# Editing a minibinder against a Streptomyces flavin reductase like protein

The surface this binder covers spans helices, strands and loops, mixing hydrophobic side chains with exposed backbone and several arginines. It belongs to a flavin reductase like domain-containing protein from Streptomyces. All structures and binding effects described here are inferred by computation, not observed in experiments.

Target sequence: MNPPTDPPTDPLGDPPAGQVDPAAFRHVLGHVPTSVCVVTTTTARGPVGVTVGSFTSVSLDPPLVVFYGGLRSASARAIVDAGRFRVNVLAEDQHEVCAAFAGRAADRFGTGTWDLAAPAGPRLDGALAWLECDVEDSYPAGDHLAVVGRVRHPEAADGRRGPLVFQRGRLSRLDPATARHTPTHPFDWWGI

Starting sequence of the 64-residue binder: MTKEEFFKLLDKAFTDEEKDAIALQAILEAYDDPSEEAEELSELAFYFYFELNKDDDVDVSLFI

In silico complex, binder last:
Amino acid sequence: MNPPTDPPTDPLGDPPAGQVDPAAFRHVLGHVPTSVCVVTTTTARGPVGVTVGSFTSVSLDPPLVVFYGGLRSASARAIVDAGRFRVNVLAEDQHEVCAAFAGRAADRFGTGTWDLAAPAGPRLDGALAWLECDVEDSYPAGDHLAVVGRVRHPEAADGRRGPLVFQRGRLSRLDPATARHTPTHPFDWWGI
Amino acid sequence: MTKEEFFKLLDKAFTDEEKDAIALQAILEAYDDPSEEAEELSELAFYFYFELNKDDDVDVSLFI
Repeated sequence: MNPPTDPPTDPLGDPPAGQVDPAAFRHVLGHVPTSVCVVTTTTARGPVGVTVGSFTSVSLDPPLVVFYGGLRSASARAIVDAGRFRVNVLAEDQHEVCAAFAGRAADRFGTGTWDLAAPAGPRLDGALAWLECDVEDSYPAGDHLAVVGRVRHPEAADGRRGPLVFQRGRLSRLDPATARHTPTHPFDWWGI
Repeated sequence: MTKEEFFKLLDKAFTDEEKDAIALQAILEAYDDPSEEAEELSELAFYFYFELNKDDDVDVSLFI
């Protein structure tokens, strides 16, 4: 006899993990705006890259960042296996690059202008910022793989353009008035 | 009609490549020419995109 699949009858307890409706979960999380980045590396079989909305800072000392890829993502696995990667932070005018690296296109690097020989992985011309990373650690987190990078070389472009943003199931941008202020200190890029 | 019923109709009519291209193109067009209607369609396009790809061994990582 199979056990019931109904929710628990405990009126004071939380629902068991894994009973959250995925559509409701995505709807609620969609209110959280994210950056849009293309994470790249170079393998023996050529350049690899994938669009992520999950890039964020982790630590100042040591300097660590993180992104998440699906556990079945060939690109995320290739990045971990390569042991090095570049984060390309997309500017507001790079939405076509976003789509190319999120879709099934056979030649992702045919969109945008790339230095394919750049250290750690292909460098996107015109990006807002770049981070060269070594893979510090990786581990499964539910149905995703967390990839922690140790930043070896951070670089920012001119701060005149705003970022590409993902929110509420769509691409967006910051208000131009908000985006016009240039940070007054080289390490103010953390927006805190 | 539910979103799942609509998705099943599209699945009968289009290849996976065409479905991806339609969804991503709708997202790009809403970004280039925003309106309340275009933004609502873009949200539906992302829902459709993720539902199409949730079980595939495909690089689907725009959302977390």

Each candidate is compared with the template, the best design up to that point.

1. Weaker or stronger: the binder with F46S? Prediction: stronger. In binder helix 3, phenylalanine lies against target F166 and G169. Serine gives up F166 but stays beside G169 and hydrogen bonds to its backbone, suggesting that a small polar group suits this spot. The binder's tail also adjusts, with D59 trading target S75 for G70. F46S enters the template.

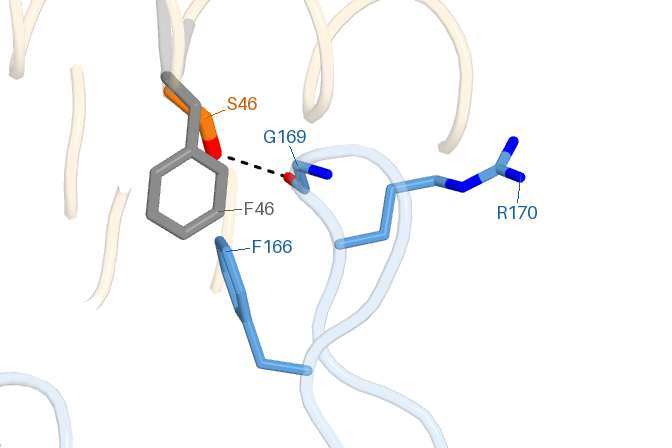
F46S beside target F166, G169 and R170, with the old side chain gray, the new one orange and target residues blue. Dashes in these pictures mark polar contacts in a single prediction; the text counts only contacts that most of the models share.

2. In what direction, if any, would L62M move binding? Prediction: downward. Leucine in the binder's tail rests on target T51 and F166. Methionine keeps both and adds V52, G53 and C98, while binder S61 loses its hydrogen bond to target H144. That loss, or the cost of ordering a flexible side chain, may outweigh the wider contact.

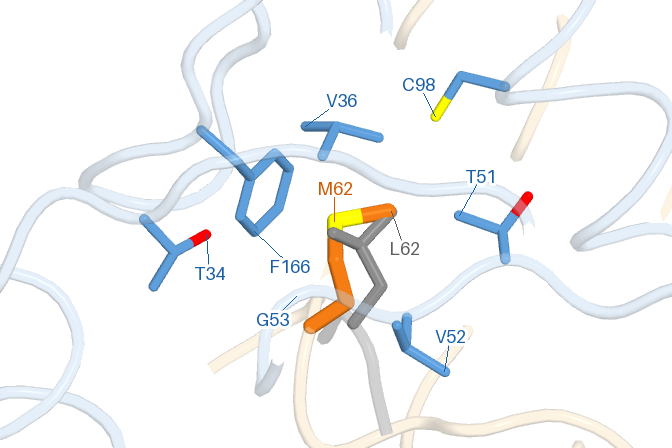
L62M among target T51, V52, G53, C98 and F166.

3. Does L62E leave the binder's affinity intact? Prediction: no, affinity drops. Glutamate abandons leucine's hydrophobic contacts and hydrogen bonds to target H144 and the backbone of T51 and G70. The binder shifts position, and its D20 loses a salt bridge to target R104. A charged group seems a poor replacement for nonpolar packing here, and L62 stays.

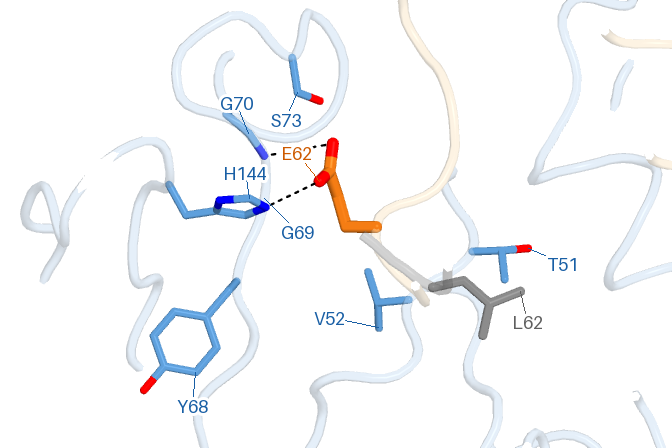
L62E near target T51, G69, G70 and H144.

4. Does Y47D reduce the binder's affinity? Prediction: no, it seems to increase. The tyrosine in helix 3 only grazes target R26, whereas aspartate forms a salt bridge with it. Pairing these charges probably explains the gain, even though binder E39 loses its bridge to target R170. Y47D is carried forward.

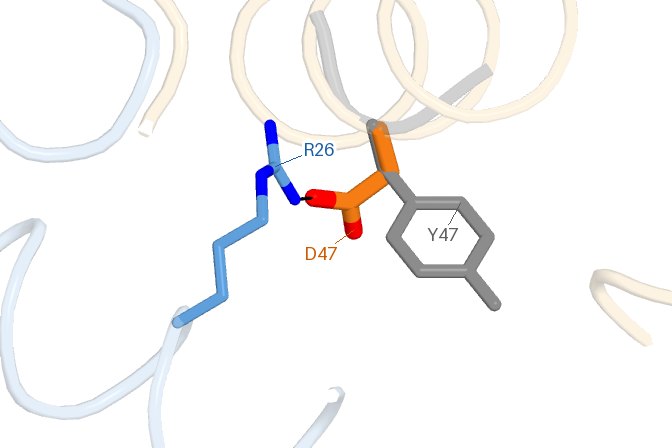
Y47D next to target R26.

5. Weaker or stronger: the binder with D20S, Y31W and D47E? Prediction: much weaker. In helix 2, Y31 nestles against target H95, L164 and L171 through R173, hydrogen bonding to R173 and the E92 backbone. Tryptophan preserves the packing but not those bonds. Meanwhile, S20 and E47 lack their predecessors' salt bridges to target R104 and R26. Any of these losses could contribute, and the template stands.

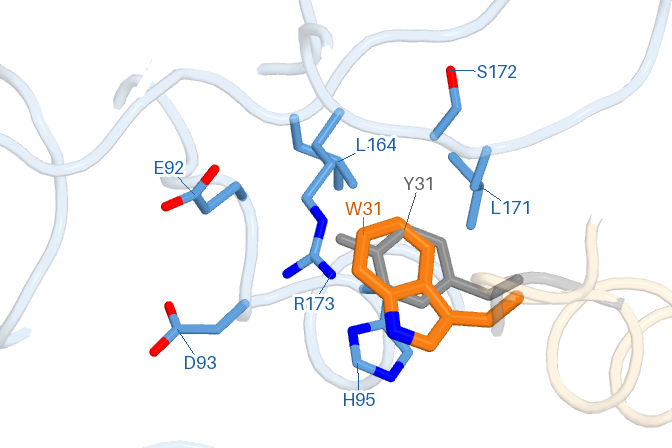
Y31W among target E92, H95, L164, L171 and R173.

6. Which way, if any, would Y31T with I64L move binding? Prediction: downward. Of tyrosine's target partners, threonine retains only L171. At the binder's tip, leucine settles against target H144, which isoleucine only brushes. Losing the ring and its hydrogen bonds is the likelier cause, though neither edit is tested alone.

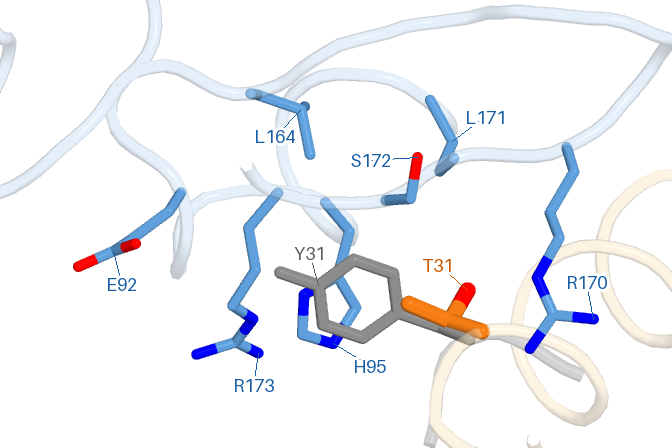
Y31T near target E92, H95, L171 and R173.

7. Do Y31Q and I64R leave affinity intact? Prediction: no, it drops sharply. Glutamine removes the aromatic ring, and arginine puts a positive charge where isoleucine sits near target R26, L29 and H144. This candidate cannot be placed reliably on the target, so there are no new contacts to explain the result.

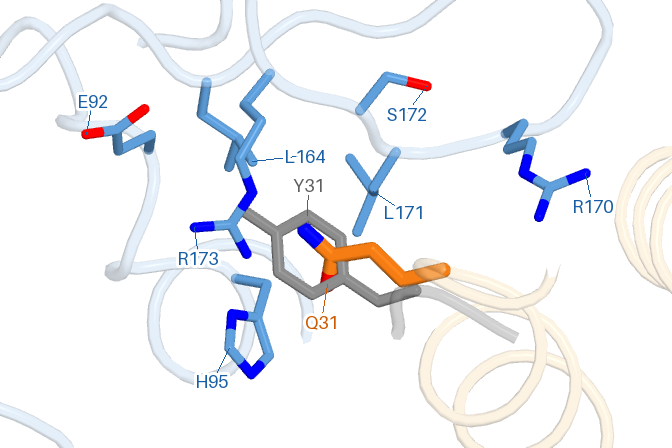
The site of Y31Q, with target H95, L164, L171 and R173.

8. Does L24G reduce affinity for the target? Prediction: yes, it seems to decrease. Leucine in helix 2 leans on target A102, while glycine makes no lasting contact, and binder D20 loses its salt bridge to target R104. Glycine also tends to destabilize helices, which may add to the cost. The template keeps L24.

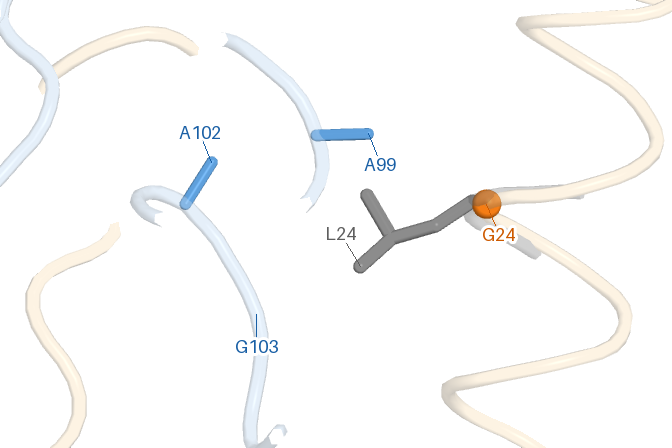
L24G opposite target A99, A102 and G103.

9. Weaker or stronger: the binder with D20S, F50Y and D56S? Prediction: stronger. Both serines surrender salt bridges to target R104, and Y50 lies against target R26 as phenylalanine does. Elsewhere, binder D32 regains a hydrogen bond to target H95. These contacts do not readily explain the gain, and no single edit can take credit. All three join the template.

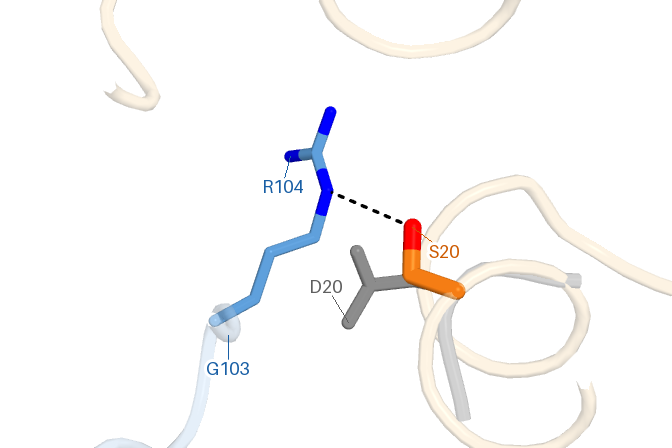
D20S beside target G103 and R104.

10. In what direction, if any, would Y49M move binding? Prediction: upward. Tyrosine in helix 3 hydrogen bonds to the backbone of target A102, while methionine merely skims A102 and G103. However, binder D16 and S20 now meet target R104, with S20 bonding to its backbone. Removing the ring may let helix 2 sit better against this loop. Y49M is kept.

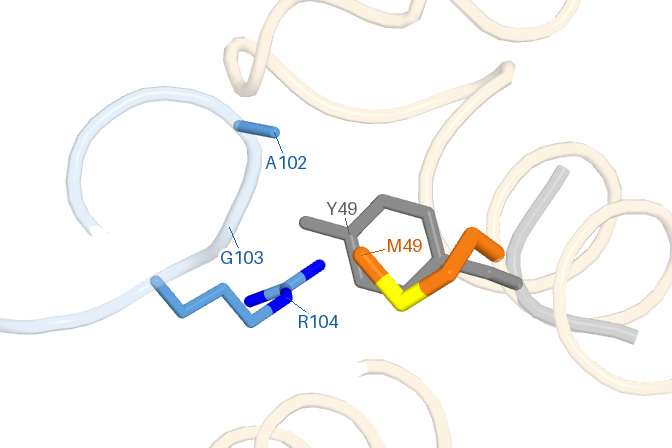
Y49M near target A102, G103 and R104.

11. Do S20E, S46Y and M49Y leave affinity intact? Prediction: no, it falls steeply. E20 adds a salt bridge to target R104, and Y49 recovers the bond to target A102. Y46 covers target F166 and G169 but loses serine's hydrogen bond to the G169 backbone. Rings return to two positions where removing them helps, which plausibly explains the fall, although each edit's share is unknown.

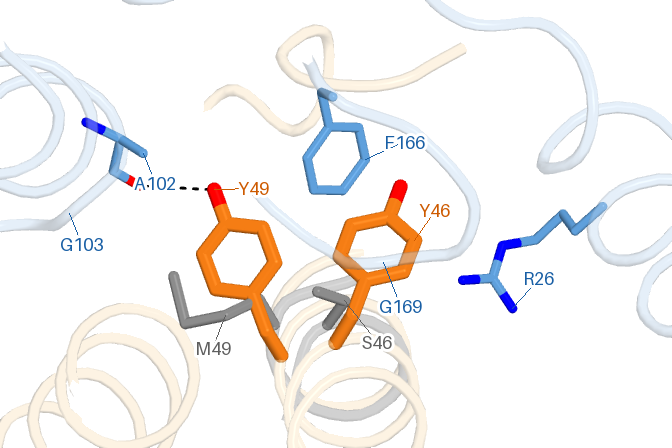
S46Y and M49Y with target R26, A102, F166 and G169.

12. Does D32E reduce the binder's affinity? Prediction: no, it seems steady. At the end of helix 2, the longer acid swaps a hydrogen bond to target H95 for a salt bridge to R173. Target R170 gains bonds to the binder's backbone but loses its bridge to binder E39. The exchanges appear to cancel, and D32 stays.

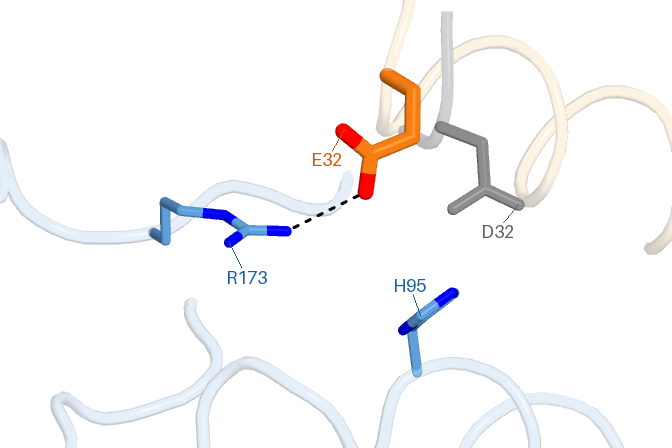
D32E near target H95 and R173.

13. Weaker or stronger: the binder with E17Y, D57N and L62I? Prediction: far weaker. In the template, E17 hardly reaches target R104, D57 pairs backbone to backbone with target A74, and L62 contacts target T51 and F166. No dependable arrangement emerges for the edited complex. Isoleucine's branching near the backbone might disturb the tail, but the cause remains unresolved.

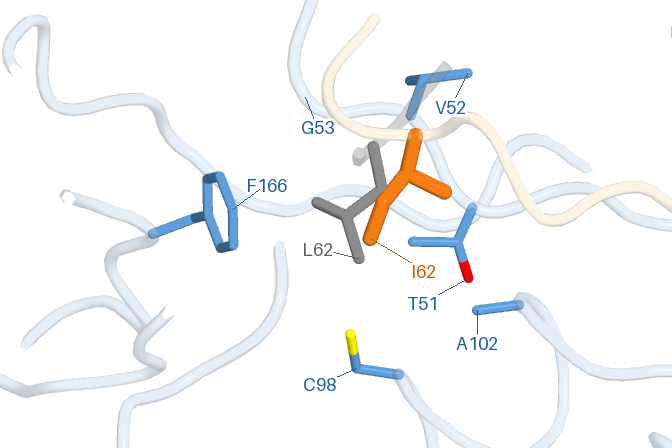
The site of L62I, with target T51, V52, C98 and F166.

14. Which way, if any, would F14K with S20D move binding? Prediction: upward. Neither residue at binder position 14 holds a steady target contact. D20 keeps serine's hydrogen bond to the target R104 backbone and adds contact with G103, while binder E17 gains a salt bridge to R104. A closer fit around this arginine may be responsible, but an indirect effect of K14 is also possible. Both edits enter the template.

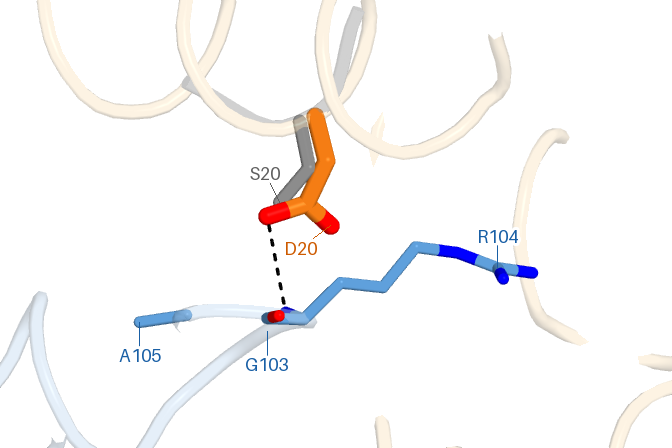
S20D beside target G103, R104 and A105.

15. Do S61D and L62F leave affinity intact? Prediction: yes, it is about the same. Position 61 switches its hydrogen bonding from target Y68 to G53 and S54. Phenylalanine retains leucine's partners and also reaches target V36, V52 and C98. Losses elsewhere, including the bridge from binder E17 to target R104, may offset these additions. The template is unchanged.

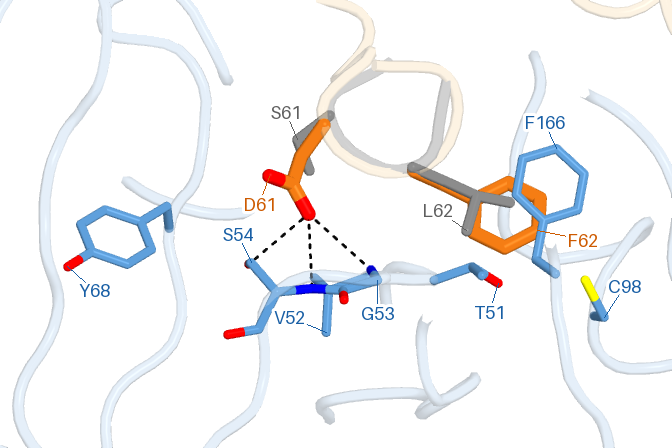
S61D and L62F among target T51, G53, S54, Y68 and F166.

16. Do D20E, D59W and F63V reduce affinity? Prediction: yes, it seems to decrease greatly. W59 spreads across target V50, V52 and F67 through G69, but forfeits aspartate's hydrogen bonds to target G70 and S73. V63 keeps target F166 and gains L29 while losing A102 and R26. E20 forms a salt bridge to target R104 as binder E17 loses its own. The tail edits are plausible culprits, though neither is isolated.

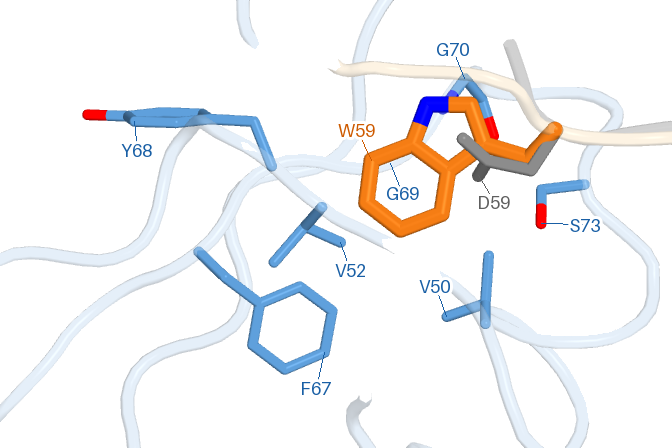
D59W among target V50, V52, G69, G70 and S73.

## The best design

Candidate 14 is the best overall and is predicted to bind far better than the start. It carries F14K, F46S, Y47D, Y49M, F50Y and D56S, with position 20 back at aspartate. Its interface is modelled with confidence, though real binding is untested.

Final sequence: MTKEEFFKLLDKAKTDEEKDAIALQAILEAYDDPSEEAEELSELASDFMYELNKDSDVDVSLFI

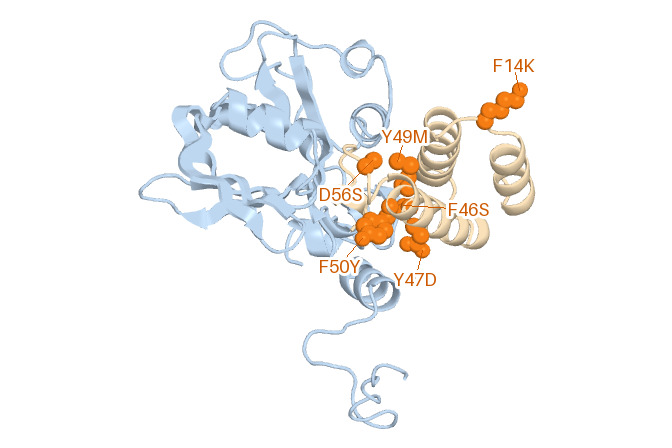
The whole final complex, with the target pale blue, the binder pale orange and side chains that differ from the start as orange spheres.

## What this target wants from a binder

Along binder helix 2, the predictions favor tyrosine at 31, combining broad packing with hydrogen bonds to target E92 and R173. Leucine beats glycine at 24, beside the unedited hydrophobic contacts of binder I27 and L28. Acids at 16, 17 and 20 surround target R104 in the best design, although a salt bridge from position 20 appears dispensable.

On helix 3, the preferences rest on single edits: a small polar serine at 46 against target G169, aspartate at 47 facing target R26, and methionine over tyrosine at 49.

In the tail, the predictions favor leucine at 62, with phenylalanine tolerated alongside S61D. Combined edits give more tentative support to a hydrogen-bonding aspartate at 59 and an aromatic ring at 63. Overall, the predictions argue against replacing Y31, putting a ring at 46, or using methionine or glutamate at 62, even when the new side chain touches more of the target.